# Side-chain changes in an antibody Fv modelled against an antitoxin domain

Target, an antitoxin Xre/MbcA/ParS-like toxin-binding domain-containing protein from Chloroflexota: MQIVSNSPPEWISELRARGWANAALTVLDVLEPFGALGAQLLYVTSPTLGVLGWRNPAEGLAQALETPEGIEQIRRWLQDSAEDG

Starting Fv: VH: DVQLQESGPSLVKPSQTLSLTCSVTGDSVTSRYWSWIRKFPGNRLEYMGYVMLIGLARYNPSLKSRISITRDTSKNQYYLDLNSVTTEDTATYYCANRRLRYWGQGTLVTVSA VL: DIVLTQSPATLSVTPGNSVSLSCRASQSVGDYLHWYQQKSHESPRLLIKAASTLLSGIPSRFSGSGSGTDFTLSINSVETEDFGMYFCQQSYTSNYTFGGGTKLEIK

The two are predicted to dock like this:
């Protein structure tokens, strides 16, 4: 169990600023049922996604998929500013 | 400005299905996660479940196979179906976003013979 | 399920005095604990998110503190519009749970 950070990583803030928070949430939702296998898919593809500037998001999402608490933490951060209005 | 409005019957007989609609304005039903919550007599609140961006839902385990949450993107609405109701399902039902920031005004549903 | 226990169940107070409402979780929820106010015939109103962050438009006499398992909502100099029900809610797990509520009433 990793120590939970109270502040969002930079890649989350960048995704939200670019309007890609919902895309990241969608990736998480699609991969969530696969659990650790979904995490491995993202780890394996993260260098390729790096061409699009998504290496850090892909690795962050993969780490989140390793635990239910990680998934909820990333969901909270991605939803935070959009839902606060 | 996000607004939510519950609609549906106020009286349902035992063993029937309780069906409610939440109409969303000011945002697309596909742009957020959306929730159903209920408040029982005696002020106990229960989170019932939510629908995700991809249209799949997650449910409170206590409601298991009785609950279904779906949505209709063309009408900008999402729905609650609760099967095989009993008088213990009498409550005020609320729709809300996942973060529970925006709430509908609530609708009382009474289950009685 | 994470059980949230609120105390006291009822809190009687004279307007102008300060009060504190307690919420205790059966396991750590970090700071993913939120406070709501619900007045008669109204929907719940989010007051404080993430244990201590006051939402825009909420009077500064409201404040929240705590982390882990023990949380407090404080109201400095209670006003007549503050009477009603107060609920805590955790978002640490996907299956959100609520406390049983504290009724704040005029003494």
């Amino acid at each position: 169990m990793q120590i939970v950070s109270n502040s969002p990583p930079e890649w989350i803030s960048e995704l939200r600023a670019r309007g890609w928070a919902n895309a990241a949430l969608t990736v998480l939702d699609v991969l969530e049922p696969f659990g650790a296998l979904g995490a491995q898919l993202l780890y394996v593809t993260s260098p390729t996604l790096g061409v699009l500037g998504w290496r850090n998001p892909a690795e962050g999402l993969a780490q989140a998929l390793e635990t239910p608490e990680g998934i909820e933490q990333i969901r909270r951060w991605l939803q935070d500013s959009a839902e606060d209005g | 400005d996000v607004q939510l409005q519950e609609s549906g019957p106020s009286l349902v007989k035992p063993s029937q299905t309780l069906s409610l609609t939440c109409s969303v304005t000011g945002d697309s039903v596909t742009s957020r996660y959306w929730s159903w919550i209920r408040k029982f007599p005696g002020n106990r609140l229960e989170y019932m479940g939510y629908v995700m961006l991809i249209g799949l839902a997650r449910y409170n385990p206590s409601l298991k196979s009785r609950i279904s949450i779906t949505r209709d993107t063309s009408k900008n609405q999402y729905y609650l179906d609760l099967n095989s109701v009993t008088t213990e399902d009498t409550a005020t039902y609320y729709c809300a976003n996942r973060r529970l920031r925006y709430w509908g005004q609530g609708t009382l549903v009474t289950v009685s013979a | 399920d994470i059980v949230l226990t609120q105390s006291p169940a009822t809190l009687s107070v004279t307007p102008g005095n300060s009060v504190s409402l307690s919420c205790r979780a059966s396991q750590s929820v970090g700071d993913y604990l939120h406070w709501y106010q619900q007045k008669s015939h109204e929907s719940p109103r989010l007051l404080i998110k993430a244990a201590s962050t006051l939402l825009s438009g909420i009077p500064s006499r409201f404040s929240g503190s705590g982390s882990g398992t023990d949380f407090t909502l404080s109201i400095n100099s209670v006003e007549t519009e503050d009477f009603g029900m107060y609920f805590c809610q955790q978002s640490y797990t996907s299956n959100y749970t609520f406390g049983g509520g504290t009724k704040l009433e005029i003494k």

The site was largely helical and acidic, spanning target Asn22 to Pro33 and Glu72 to Asp84. HC and LC mark the antibody's heavy and light chains, each numbered sequentially; unmarked residues belong to the target. All structures were predicted, and every effect came from comparing computed interface scores rather than from measurement. Each variant was built on and compared with the reference, the best design up to that point.

## 1. HC position 33

Phenylalanine in place of HC Tyr33, in CDR-H1, had a negative predicted effect. The tyrosine had packed against Leu25 and hydrogen-bonded to Asp29, an interaction that needs its hydroxyl. The variant could not be placed confidently on the target, so blaming the lost bond remained tentative.

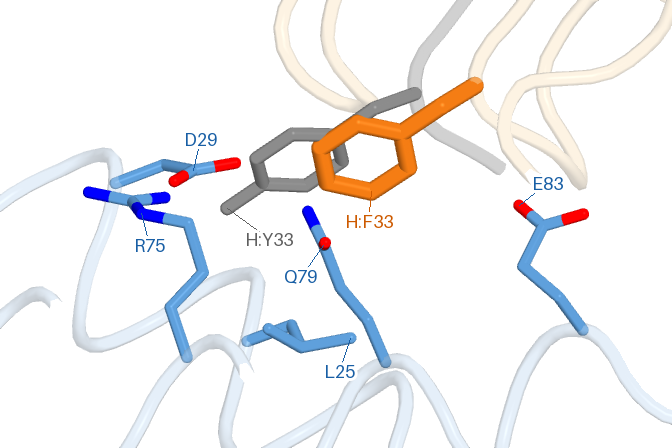
Phenylalanine (orange) in place of HC Tyr33 (gray), with target Leu25, Asp29, Arg75, Gln79 and Glu83 in blue. Here and below, any dashes link polar atoms that lie close in one sampled model; some don't hold up in repeat predictions, and the text doesn't count them.

## 2. HC position 56

Arginine in place of HC Leu56, in CDR-H2, was expected to give a stronger binder. The leucine had made no consistent contact, whereas the arginine hydrogen-bonded to the Asp29 backbone and lay against Pro33. Its reach and positive charge probably suited this acidic patch. The variant became the reference.

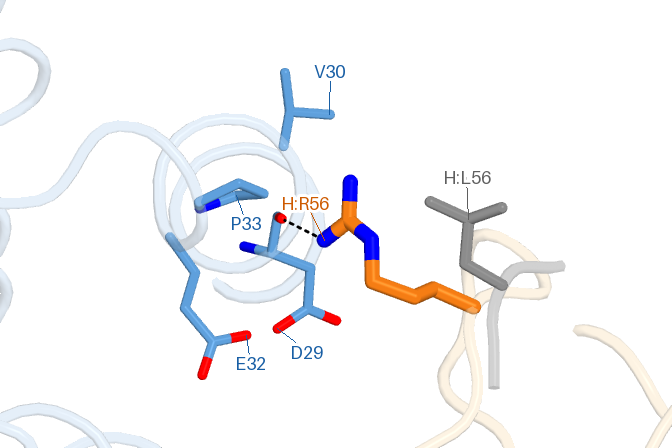
Arginine in place of HC Leu56, with Asp29, Val30, Glu32 and Pro33.

## 3. HC position 52

With leucine in place of HC Met52, in CDR-H2, the design was superior by the score. Both side chains packed against Asp29, so local contacts did not explain the gain. Elsewhere, HC Arg32 formed salt bridges with Asp80 and Glu83, while HC Arg99 lost its bridge to Asp80. The leucine was carried forward.

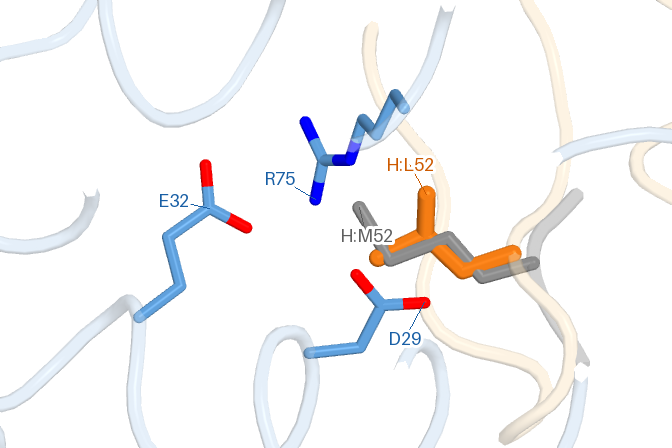
Leucine in place of HC Met52, with Asp29, Glu32 and Arg75.

## 4. LC position 31

The predicted effect of asparagine in place of LC Asp31, in CDR-L1, was negative. The aspartate had rested against Asn6 in a target loop, but its neutral counterpart found no lasting partner. HC Arg32 also lost its salt bridge to Glu83, so the cost may have been partly indirect.

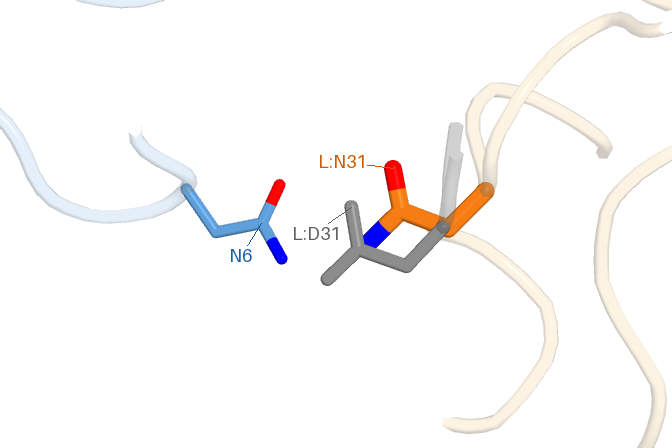
Asparagine in place of LC Asp31, with Asn6.

## 5. HC position 98

Serine in place of HC Arg98, in CDR-H3, was expected to make a much weaker binder. The arginine had formed a salt bridge with Glu72 and packed against Gln79. The serine hydrogen-bonded to Gln79 and Glu83, but a short, neutral side chain apparently could not make up for the charge pair.

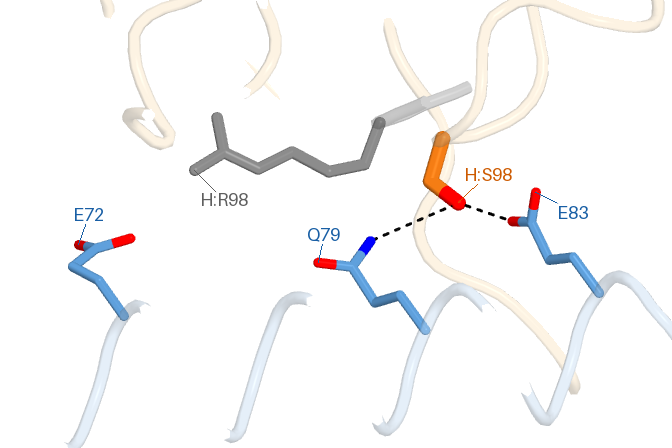
Serine in place of HC Arg98, with Glu72, Gln79 and Glu83.

## 6. LC position 92

Isoleucine in place of LC Tyr92, in CDR-L3, was about neutral by the score. Either residue hydrogen-bonded to Arg76 through its own backbone, which probably explained why the ring was dispensable. The reference kept its tyrosine.

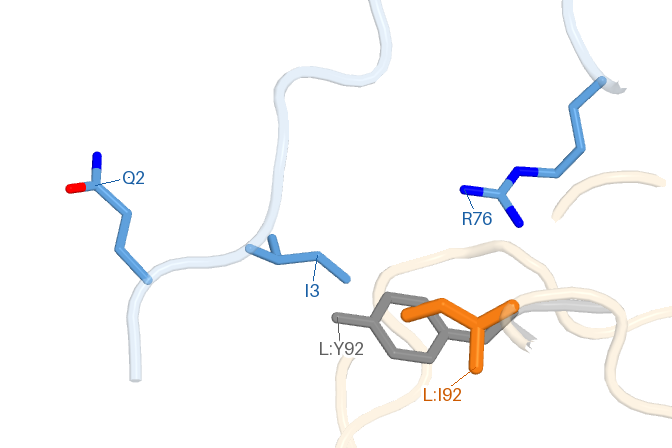
Isoleucine in place of LC Tyr92, with Gln2, Ile3 and Arg76.

## 7. HC position 32 and LC position 91

Asparagine in place of HC Arg32 (CDR-H1), together with aspartate in place of LC Ser91 (CDR-L3), had a strongly negative predicted effect. Salt bridges from HC Arg32 to Asp80 and Glu83 gave way to a hydrogen bond with Gln79, while LC Asp91 retained the backbone bond to Arg76. Both changes made the antibody more negative, plausibly a poor match for this site, but their contributions could not be separated.

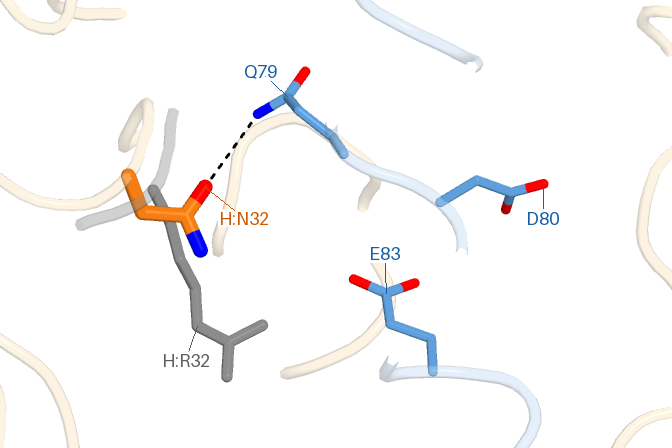
Asparagine in place of HC Arg32, with Gln79, Asp80 and Glu83.

## 8. LC positions 30 and 55

A variant with glutamate in place of LC Gly30 (CDR-L1) and methionine in place of LC Leu55 (CDR-L2) was far inferior by the score. Neither original residue had engaged the target steadily; the glutamate only grazed Asn6 and Gln73, and the methionine found no partner. The antibody shifted on the target, and HC Arg32 lost its bridge to Asp80. Neither change could be singled out as the cause.

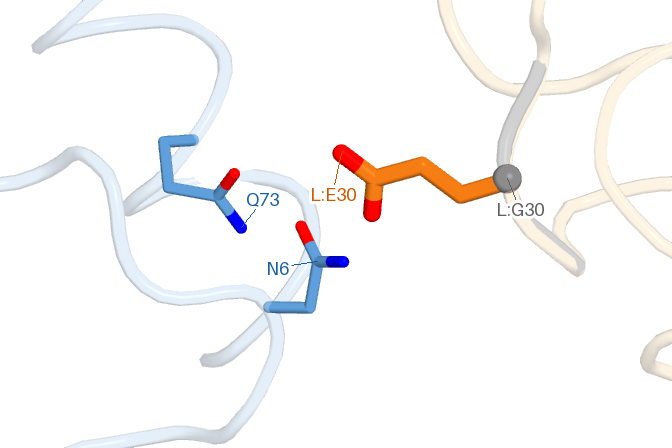
Glutamate in place of LC Gly30, with Asn6 and Gln73, the old binder superimposed on the new pose.

## 9. HC position 50

A much weaker binder was expected from glutamate in place of HC Tyr50, in CDR-H2. The tyrosine had hydrogen-bonded to Arg75, whereas the glutamate made no stable contact despite its complementary charge. It may have been too short, or repelled by nearby Glu72. The HC Arg32 salt bridges also disappeared.

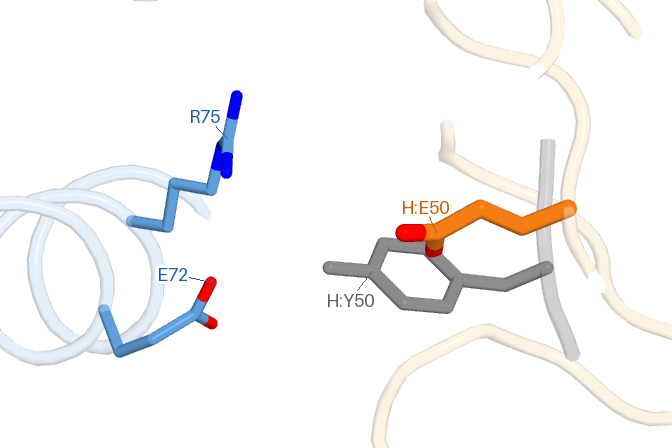
Glutamate in place of HC Tyr50, with Glu72 and Arg75.

## 10. HC position 58 and LC position 91

For lysine in place of HC Arg58 (CDR-H2) combined with glycine in place of LC Ser91, the predicted effect was positive. Like the arginine, the lysine paired with Glu32 while sitting near the like-charged Arg75. The glycine merely brushed Arg76, giving up the serine's backbone bond. Elsewhere, HC Tyr33 gained packing against Gln79 and HC Asn97 against Asp80. Neither change could be credited alone, and both entered the reference.

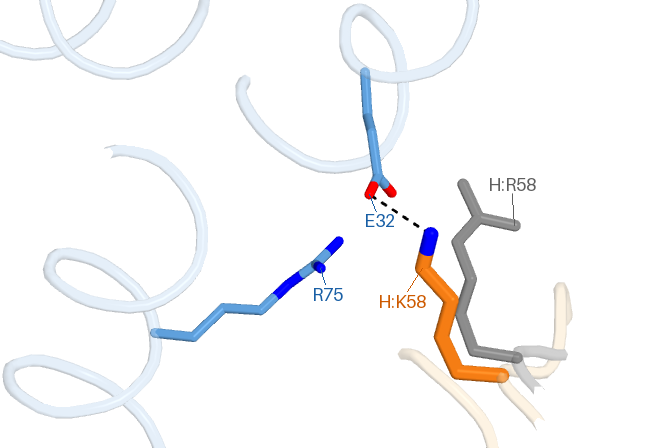
Lysine in place of HC Arg58, with Glu32 and Arg75.

## 11. HC positions 52 and 99

Methionine in place of HC Leu52, with glutamine in place of HC Arg99 (CDR-H3), proved inferior by the score. The methionine kept the packing against Asp29 but not against Arg75. The arginine had packed and hydrogen-bonded along Gln79 and Asp80 and formed a salt bridge with Asp84; the glutamine only skimmed Gln79 and Asp84. Since methionine had already trailed leucine, the lost charge could not take all the blame.

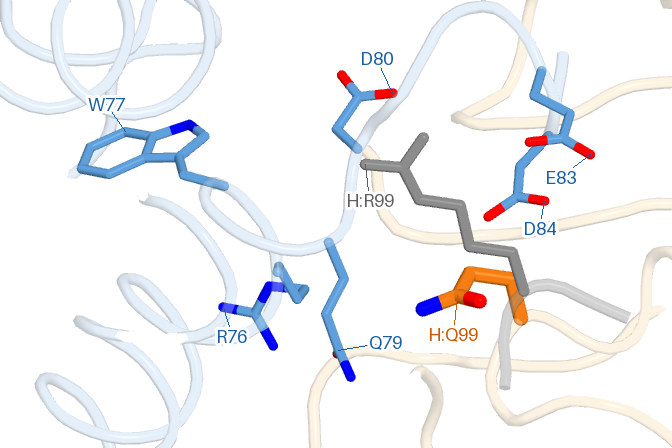
Glutamine in place of HC Arg99, with Arg76, Gln79, Asp80, Glu83 and Asp84.

## 12. HC position 53

Valine in place of HC Leu53, in CDR-H2, had a large negative predicted effect. The leucine had packed against Asn22 and Leu25, while the valine made only glancing contact with Thr26 and Asp29. HC Tyr33 also lost its packing against Leu25, suggesting that this nonpolar patch needed the longer side chain.

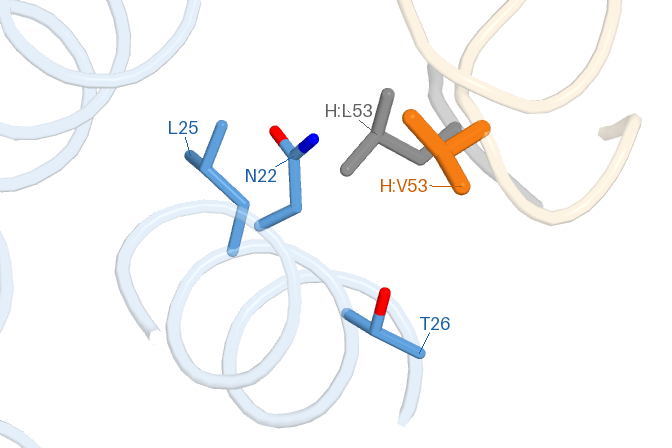
Valine in place of HC Leu53, with Asn22, Leu25 and Thr26.

## 13. HC position 33

With threonine in place of HC Tyr33, the Fv was expected to be a far weaker binder. In the reference, the tyrosine packed against Leu25, Asp29, Arg75 and Gln79 and hydrogen-bonded to Asp29 and Arg75. The threonine bonded to Glu83 instead. Alongside the phenylalanine result, this suggested that the position required both ring and hydroxyl.

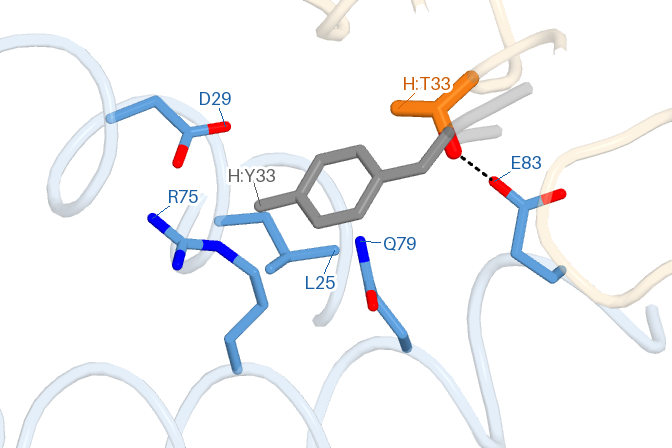
Threonine in place of HC Tyr33, with Leu25, Asp29, Arg75, Gln79 and Glu83.

## 14. HC position 32

The score rated serine in place of HC Arg32 as inferior. The salt bridges to Asp80 and Glu83 vanished, and the serine made no steady contact of its own. Made alone, this change supported the inference that these acids favored a long, basic partner.

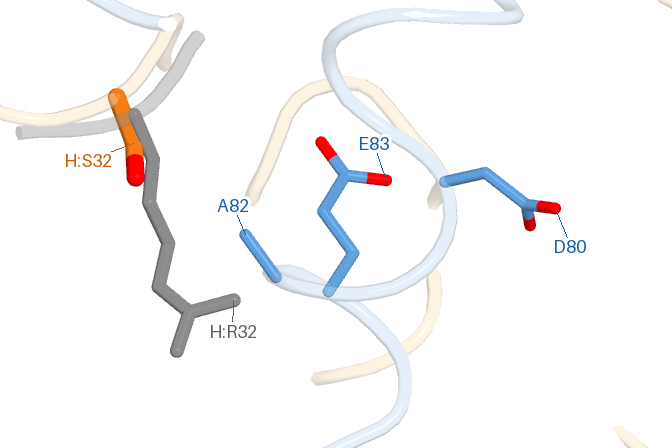
Serine in place of HC Arg32, with Asp80, Ala82 and Glu83.

## 15. HC position 52

Isoleucine in place of HC Leu52 was expected to yield a weaker binder. It still packed against Asp29 but no longer against Arg75, and HC Tyr33 lost its packing against Gln79. As methionine had also fared worse, leucine's particular shape seemed to matter more than hydrophobicity alone.

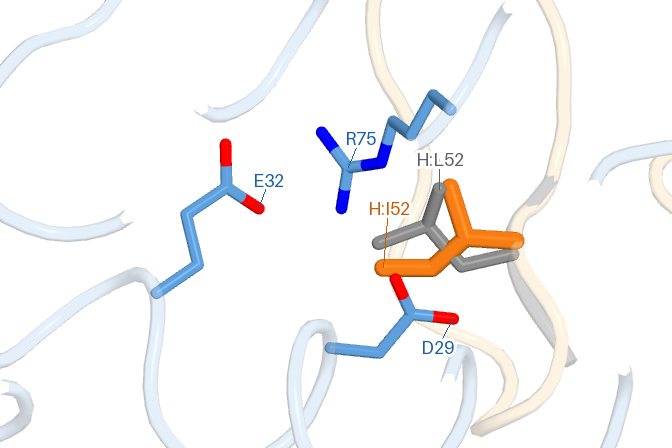
Isoleucine in place of HC Leu52, with Asp29, Glu32 and Arg75.

## Final design and target preferences

The best design was variant 10, carrying HC Leu52, HC Arg56, HC Lys58 and LC Gly91. It was far superior to the start by the score, and its interface was predicted with confidence.

Final Fv: VH: DVQLQESGPSLVKPSQTLSLTCSVTGDSVTSRYWSWIRKFPGNRLEYMGYVLLIGRAKYNPSLKSRISITRDTSKNQYYLDLNSVTTEDTATYYCANRRLRYWGQGTLVTVSA VL: DIVLTQSPATLSVTPGNSVSLSCRASQSVGDYLHWYQQKSHESPRLLIKAASTLLSGIPSRFSGSGSGTDFTLSINSVETEDFGMYFCQQGYTSNYTFGGGTKLEIK

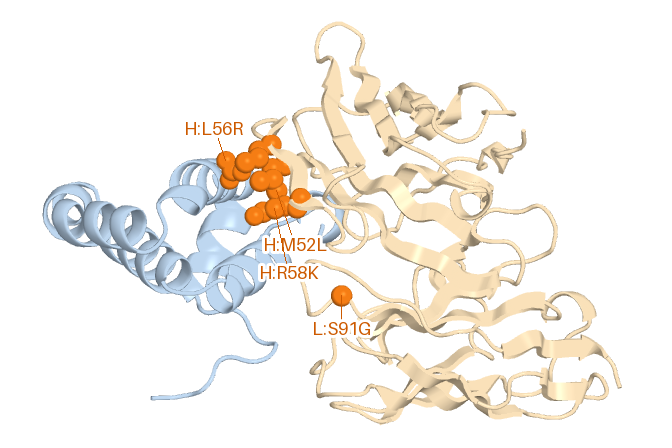
The final complex, with the target pale blue, the binder pale orange and side chains differing from the start as orange spheres.

The predictions favored a heavy-chain-dominated interface, with tyrosine at HC 33 bridging Asp29 and Arg75, tyrosine at HC 50, and leucines at HC 52 and 53 for close packing. Long, basic side chains suited the surrounding acids: HC Arg32 for Asp80 and Glu83, HC Arg56 and HC Lys58 for Glu32, HC Arg98 for Glu72 and, less certainly, HC Arg99 for Asp84. On the light chain, aspartate was preferred to asparagine at LC 31, while LC 92, which bonded through its backbone, tolerated isoleucine.

The predictions argued against neutralizing the interface arginines, replacing either of those HC tyrosines, or exchanging the packing leucines for β-branched residues. Every variant that introduced an acidic residue also fared much worse, although only the glutamate at HC 50 was tested alone.